Researcher: A site made of loops offers a binder exposed backbone groups among aromatic and charged side chains. How can a helical minibinder cover the greasy parts while satisfying the polar ones? The target is Sulmotoxin 1, from the snake Spilotes sulphureus.

Target sequence: QAVGAPYGLCFQCNQKSSRDCLNPKRCPYFHRTCYTLYNSGGQWTVKGCAKMCPTAGPNERVKCCYKPECNND

Starting binder: NSPEVRRFARELLDMLRRQAAKASPEHRRIVLRIIEEFERRGPAAGSLEELNDLVHRLIVEHVSDPALQHALMQAFGQVLDKFIQ

The two are predicted to dock like this:
Amino acid sequence: QAVGAPYGLCFQCNQKSSRDCLNPKRCPYFHRTCYTLYNSGGQWTVKGCAKMCPTAGPNERVKCCYKPECNND
Amino acid sequence: NSPEVRRFARELLDMLRRQAAKASPEHRRIVLRIIEEFERRGPAAGSLEELNDLVHRLIVEHVSDPALQHALMQAFGQVLDKFIQ
């Protein structure tokens, strides 16, 4: 059977000290894009999964990547 | 395969063709190769999840230029949003 990868795998957390940041987690179905949001000072604020790279708001930057676990910084 | 899967495959192929049409000559060659692989492997896909995985993998495997990769992933995501809510 032609079975693709079962799900995306990305780091998902919003606090740098959280243990949630230590290991990647299964993403919701169809969410295979990993992303990291950064504030204007260059510090990351959110890591997560998405269907497509999120649009950055004012004074923030988004970095997207497409391989498993790639948003590990 | 179901009519929904065939419709999604059609939309994905149309998206890839639009990307090839507007691409620079170098990028067009890459996208045409993706189209060729999608046409070969896509009919065997039996679900939306299998098509989603196939297109994602083809983009990652064939595209090294970050700007092209991002553009293709965004266009792909827009098609996906129409089908997966």

Modeller: All structures and outcomes here are computed predictions, plausible but not confirmed by measurement. The binder uses mainly its third and fourth helices to reach the target's Phe30, Arg32, Lys51, Met52 and Tyr66. Each variant is built on, and compared with, the incumbent, the best design so far.

Researcher: What does D53W+V60S+G77L do? In helix 3, binder Asp53 forms a salt bridge with target Arg32, and Val60 touches target Tyr66 and Lys67. In helix 4, Gly77 grazes target Lys51 and Met52.

Modeller: Predicted binding is far weaker, with no reliable placement of the binder. Added bulk or the lost charge could be responsible.

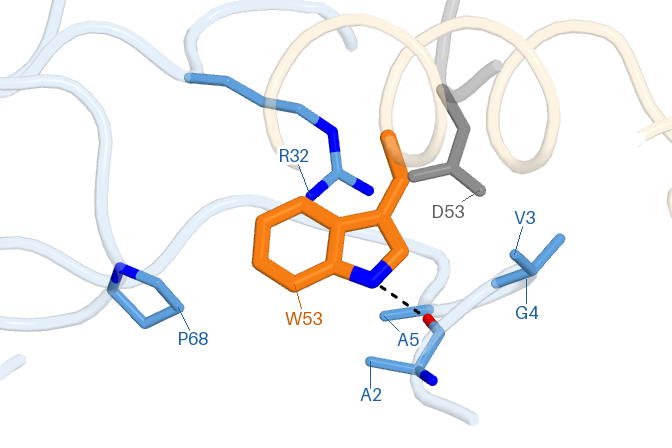
D53W near target Ala5 and Arg32, with the old side chain gray, the new one orange and target residues blue. Here and below, any dashes link polar atoms that lie close in one sampled model; the text follows the consensus of the predictions, so the two can differ.

Researcher: And D53Y+Q78Y+D81W? Besides Asp53, this replaces helix 4's Gln78, against target Met52, and Asp81, paired with target Lys51.

Modeller: Predicted binding is slightly reduced. The binder sits differently: Tyr53 meets target Tyr35 and Pro54, Trp81 meets target Tyr29, and Tyr78 has no lasting partner. New aromatic contacts may partly offset the lost salt bridges.

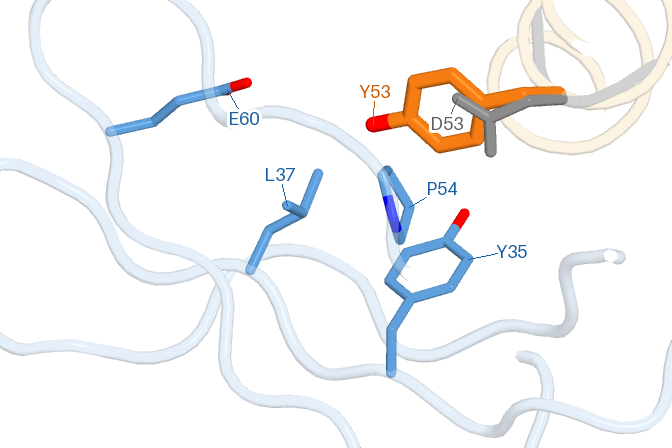
D53Y near target Tyr35 and Pro54, with the old binder laid onto the new pose.

Researcher: What about E49W+H56Y+D81Q? In helix 3, Glu49 touches target Phe30, while His56 lies against target Arg32 and Tyr66 and hydrogen-bonds to the latter's backbone. Asp81 pairs with target Lys51.

Modeller: Predicted binding is essentially unchanged. Trp49 covers target Pro6 and Phe30, Tyr56 preserves the histidine's contacts, and Gln81 rests on target Lys51 and Met52. Any gain may be cancelled as binder Leu48 leaves Phe30 and binder Arg57 nears the like-charged Arg32.

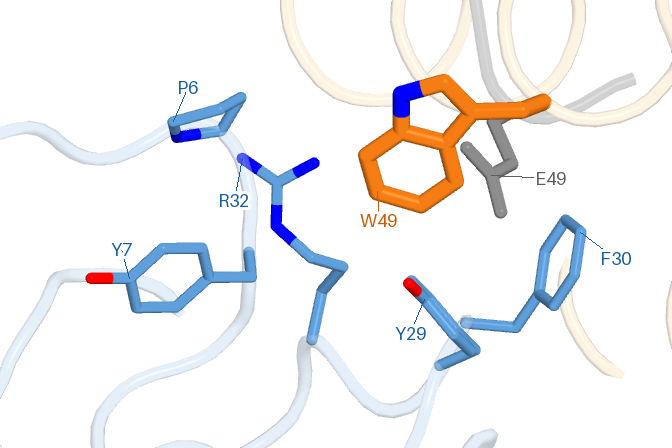
E49W beside target Pro6, Tyr29 and Phe30.

Researcher: How does E49I+Q74W+Q78T fare? Glu49 touches target Phe30, both glutamines touch target Met52, and Gln74 also bonds to target Cys53's backbone.

Modeller: It is expected to bind about equally well. Ile49 reaches target Tyr29 and Phe30, Trp74 stays on Met52, and Thr78 hardly reaches it. The bond to Cys53 seems dispensable here.

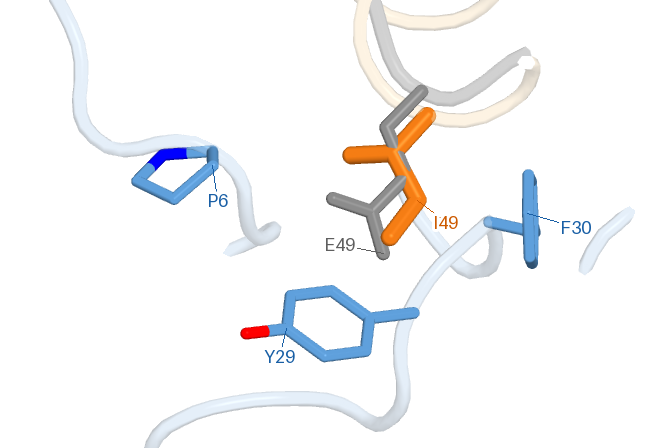
E49I beside target Pro6, Tyr29 and Phe30.

Researcher: And N52M+L80A? Asn52 in helix 3 and Leu80 in helix 4 both touch target Phe30, and Leu80 also meets target Lys51.

Modeller: The predicted effect is strongly negative, and no dependable pose emerges. Losing a polar group at 52 or hydrophobic surface at 80 could each matter.

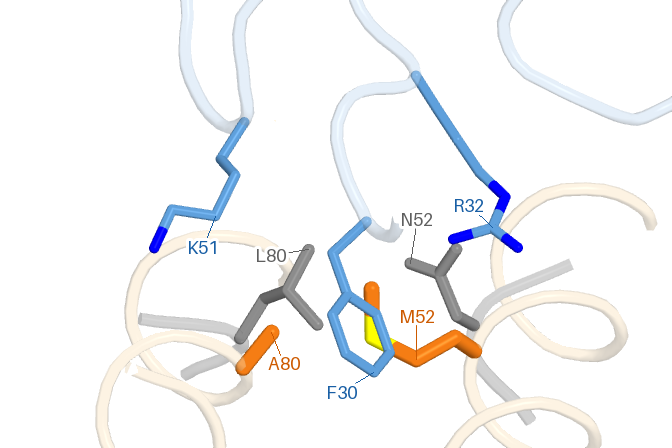
N52M+L80A with target Phe30, Arg32 and Lys51.

Researcher: What of N52Y+H70I? Asn52 touches target Phe30; helix 4's His70 touches target Cys53 and hydrogen-bonds to target Tyr66.

Modeller: It is predicted to bind much more weakly. Tyr52 bonds to the backbone of target Phe30, Arg32 and Lys51, but the binder shifts, Ile70 loses touch, and binder His56 leaves Tyr66. The new bonds apparently cannot repay losses around Tyr66.

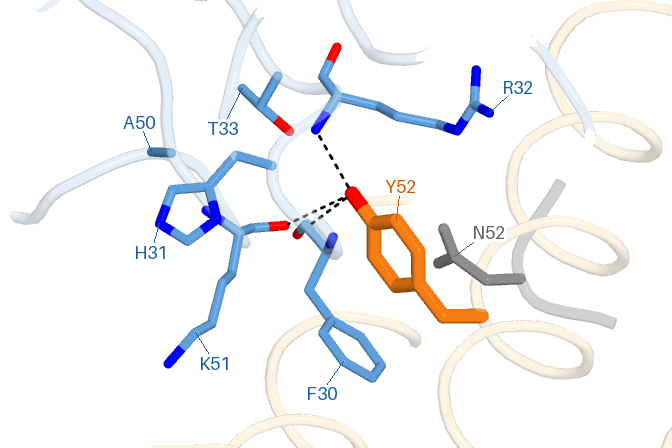
N52Y among target Phe30, Arg32 and Lys51.

Researcher: D53W+H56F replaces two binder residues that touch target Arg32, one also bonded to target Tyr66. What happens?

Modeller: Predicted binding is greatly reduced, leaving the pose uncertain. Phenylalanine lacks the hydrogen-bonding side chain of histidine or tyrosine, which may contribute, though Trp53 is also a suspect.

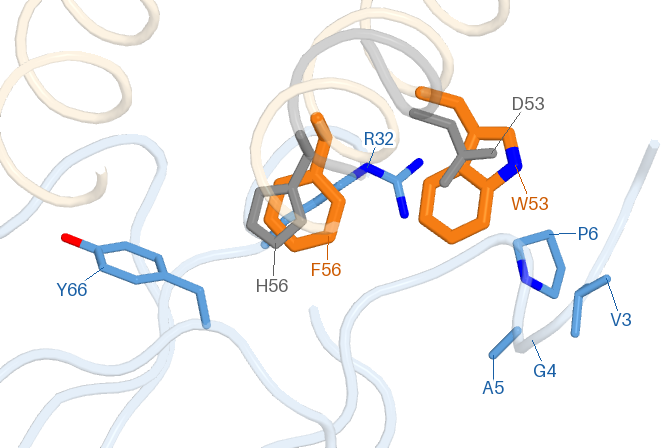
D53W+H56F near target Ala5, Arg32 and Tyr66.

Researcher: And M73V+Q74L, in helix 4? Met73 rests on target Tyr66, and Gln74 on target Met52 and Cys53.

Modeller: This is expected to be a far weaker binder, with no trustworthy placement. Since position 74 accepts tryptophan in another variant, suspicion leans toward shortening Met73.

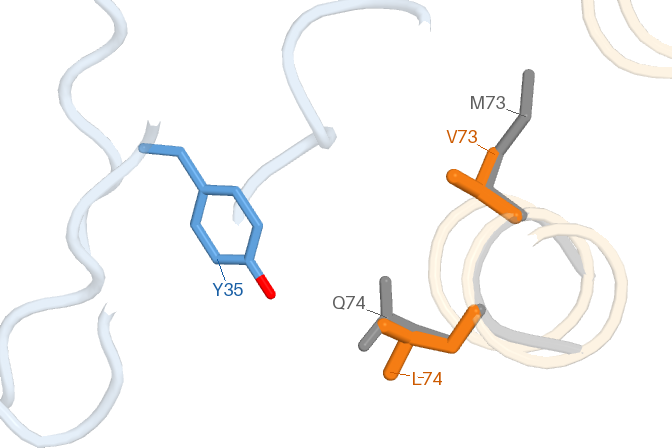
M73V+Q74L near target Tyr35, with the old binder laid onto the new pose.

Researcher: What if those same contacts are offered aromatic rings, with M73Y+Q74F?

Modeller: Predicted binding is again far weaker and the pose unresolved. Flexible methionine may fit target Tyr66 better than a branched or ringed side chain, but position 73 never changes alone.

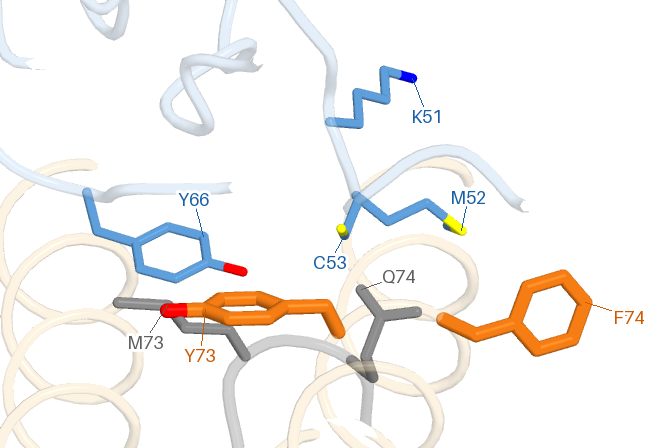
M73Y+Q74F with target Met52, Cys53 and Tyr66.

Researcher: How about N52Q+D53G+I84V? Asn52 touches target Phe30, and Asp53 pairs with target Arg32. Ile84, in the binder's tail, touches Phe30 and bonds through its backbone to target Lys51.

Modeller: Predicted binding is stronger, and this becomes the incumbent. Gln52 hydrogen-bonds to Phe30's backbone and to Arg32, Gly53 only brushes Arg32, and Val84 keeps the tail's contacts. The longer amide plausibly reaches further, perhaps helped by room from glycine.

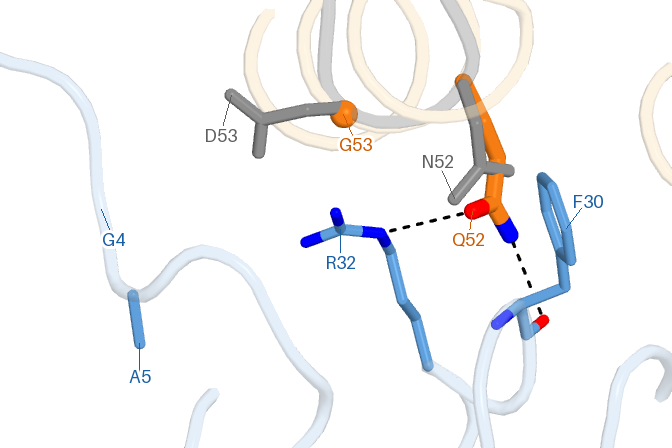
N52Q+D53G beside target Phe30 and Arg32.

Researcher: What does A9E+V31I+R57D do? Ala9 and Val31, in helices 1 and 2, have no regular target partner; helix 3's Arg57 touches target Val3.

Modeller: The predicted effect is neutral, so the incumbent stays. Glu9 and Ile31 remain off the interface, and Asp57 skims target Val3 and Gly4, suggesting that the arginine's contact matters little.

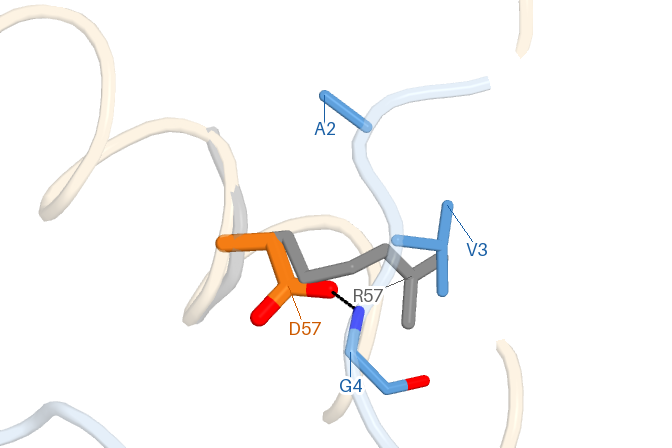
R57D near target Ala2, Val3 and Gly4.

Researcher: And Q52I+G77Y+Q85W? Gln52 bonds to target Phe30 and Arg32, Gly77 grazes target Met52, and the terminal Gln85 bonds through its backbone to target Lys51.

Modeller: Predicted binding drops sharply, with no credible pose. Isoleucine cannot supply the amide's hydrogen bonds, and tyrosine may not fit where glycine sits.

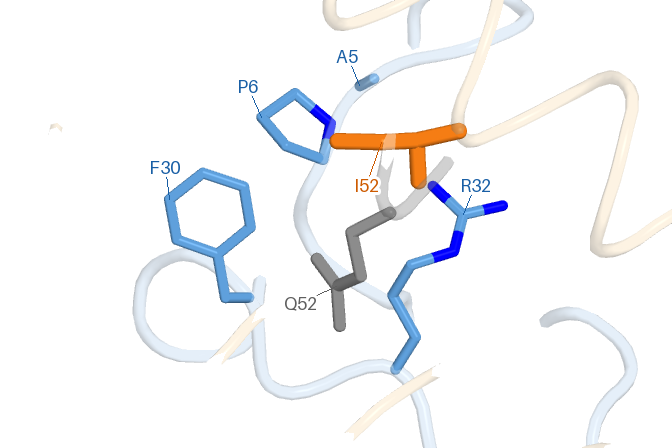
Q52I near target Pro6, Phe30 and Arg32.

Researcher: What about H56W+R57Y? His56 lies against target Arg32 and Tyr66, and Arg57 against target Val3.

Modeller: It is predicted to bind far more weakly. Trp56 retains the bond to Tyr66's backbone and adds target Val3 and Thr33, while Tyr57 covers the target's N-terminus. However, binder Gln52 loses Arg32 and binder Val60 loses Tyr66, so the large rings may disturb more useful contacts.

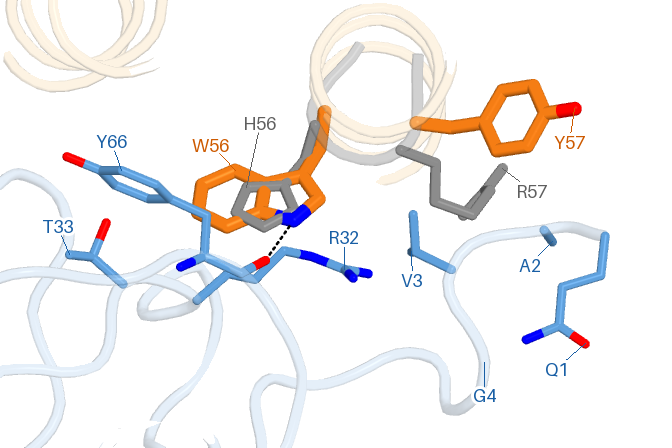
H56W+R57Y among target Val3, Arg32, Thr33 and Tyr66.

Researcher: How does Q52S+R57N fare, given Gln52's bonds to target Phe30 and Arg32, and Arg57's contact with target Val3?

Modeller: Predicted binding is slightly improved, making this the incumbent. Ser52 touches Phe30 without those bonds, and Asn57 scarcely meets Val3. These contacts do not explain the gain, though removing positive charge near Arg32 might help.

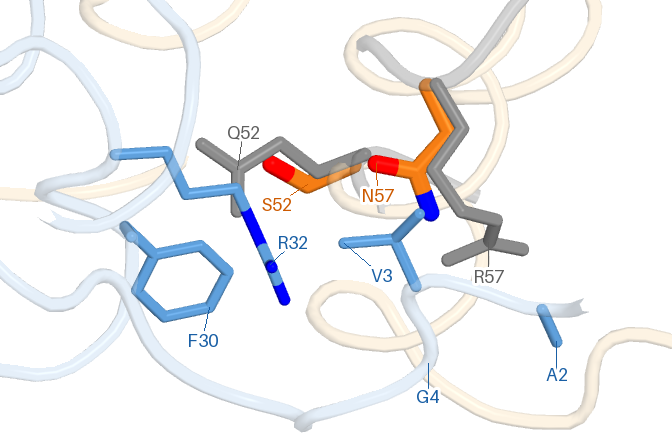
Q52S+R57N with target Val3, Phe30 and Arg32.

Researcher: And S52Q+N57D+D81L? Ser52 touches target Phe30, Asn57 brushes target Val3, and Asp81 forms the salt bridge with target Lys51.

Modeller: This is predicted to bind more tightly and takes over as incumbent. Gln52 regains its bond to Phe30's backbone and lies against target Arg32, Asp57 has no lasting contact, and Leu81 rests on Lys51. Leucine may suit lysine's hydrocarbon stem, but the credit cannot be divided among the substitutions.

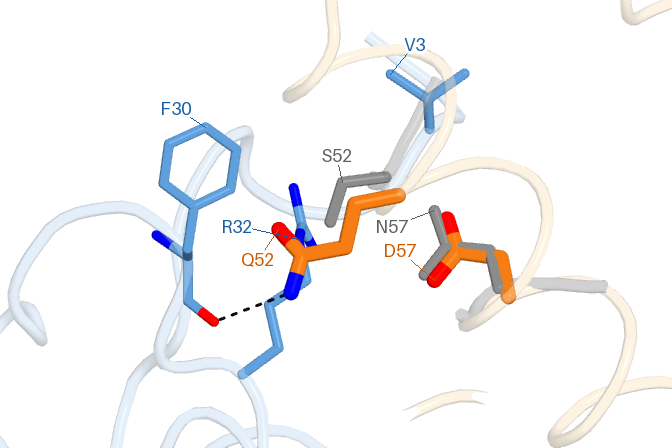
S52Q+N57D with target Val3, Phe30 and Arg32.

Researcher: What of F38V+Q78K+Q85N? Phe38 in helix 2 is off the interface, Gln78 touches target Met52, and Gln85's backbone bonds to target Lys51.

Modeller: Predicted binding is about the same, and the incumbent holds. Val38 stays clear, Lys78 still touches Met52, and Asn85 only grazes Lys51. New hydrogen bonds elsewhere, including binder Gln52 to target Arg32, may compensate.

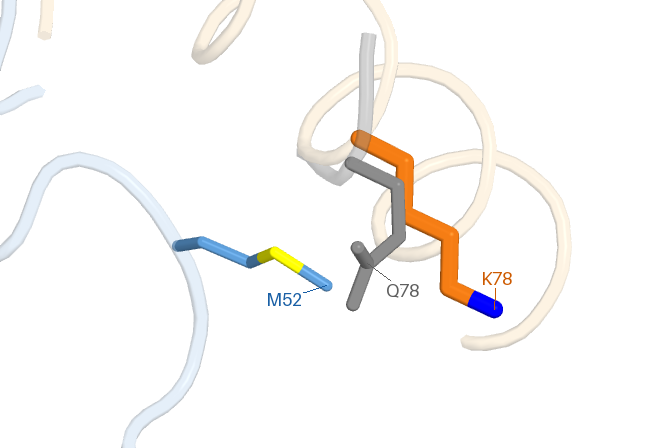
Q78K beside target Met52.

Researcher: And G53Q+H56Q+G77V? The glycines lightly touch target Arg32 and Met52 respectively, and His56 bonds to target Tyr66's backbone.

Modeller: The predicted effect is severely negative, and the binder finds no convincing position. Filling the space beside either glycine could crowd the interface, while glutamine at 56 gives up the ring.

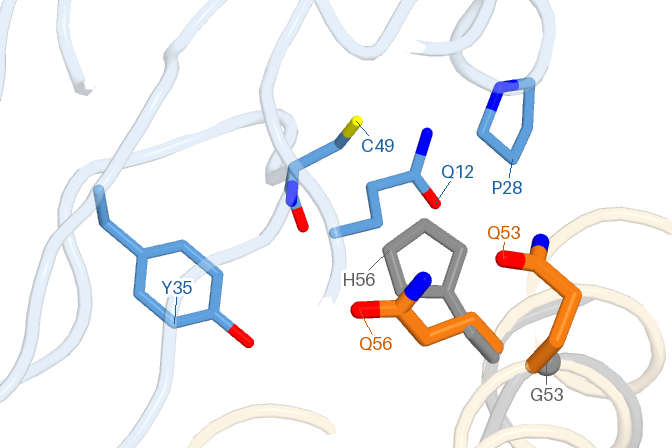
G53Q+H56Q with target Gln12, Pro28, Tyr35 and Cys49, the old binder laid onto the new pose.

Researcher: What does Q78E+L81S+K82Q do? Along helix 4, Gln78 touches target Met52, Leu81 touches target Lys51, and Lys82 has no regular partner.

Modeller: Predicted binding is weaker. Glu78 hardly reaches Met52, Ser81 and Gln82 make no lasting contact, and binder His70 and Gln74 lose target Cys53 and Met52 respectively. Looser packing along this helix is a likely cause.

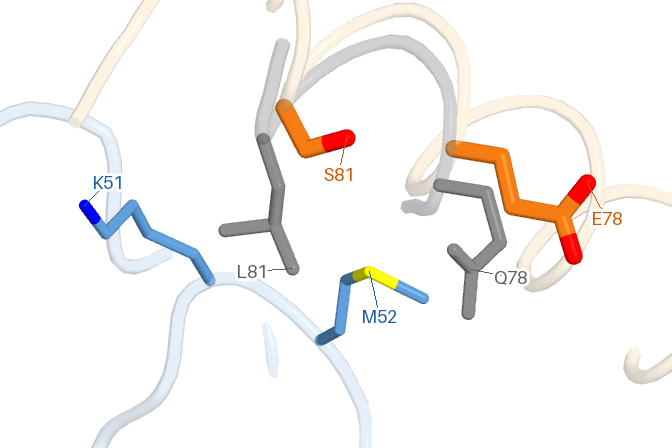
Q78E+L81S beside target Lys51 and Met52.

Researcher: Which design comes out best overall?

Modeller: The one carrying N52Q+D53G+R57D+D81L+I84V relative to the start. It is expected to be a far stronger binder than the starting design, and its interface is predicted with confidence.

Final binder: NSPEVRRFARELLDMLRRQAAKASPEHRRIVLRIIEEFERRGPAAGSLEELQGLVHDLIVEHVSDPALQHALMQAFGQVLLKFVQ

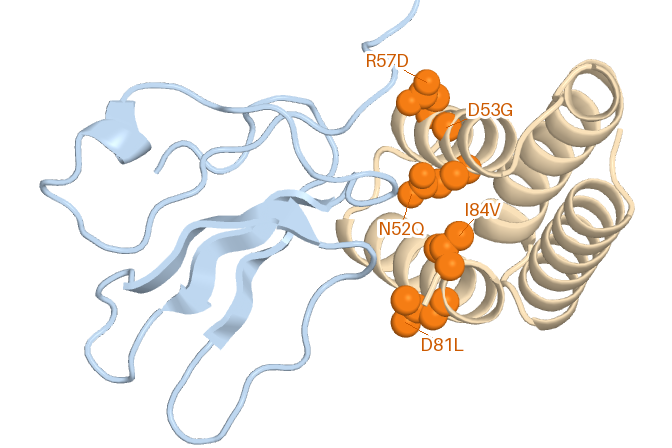
The final complex, with the target pale blue, the binder pale orange and side chains that differ from the start as orange spheres.

Researcher: So what does this target want from a binder?

Modeller: Because substitutions come in groups, each preference is an inference. Around target Phe30 and Arg32, the predictions favor packing from binder Leu48, Glu49 and Val84, with a modest polar side chain at 52. Glutamine there reaches the target backbone, although serine also serves. Around target Tyr66, they favor keeping binder Val60, Gln69, His70 and Met73, with a hydrogen-bonding ring at 56, histidine or tyrosine. At target Lys51, they favor leucine at binder position 81 and backbone bonds from the tail.

Binder positions 49, 57 and 78 appear more forgiving, and the starting salt bridges from 53 and 81 are not required. The predictions favor glycine at 53 and 77, and argue against tryptophan at 53 or 56, hydrophobic or aromatic residues at 52, and new contacts gained at the expense of the hold on target Tyr66.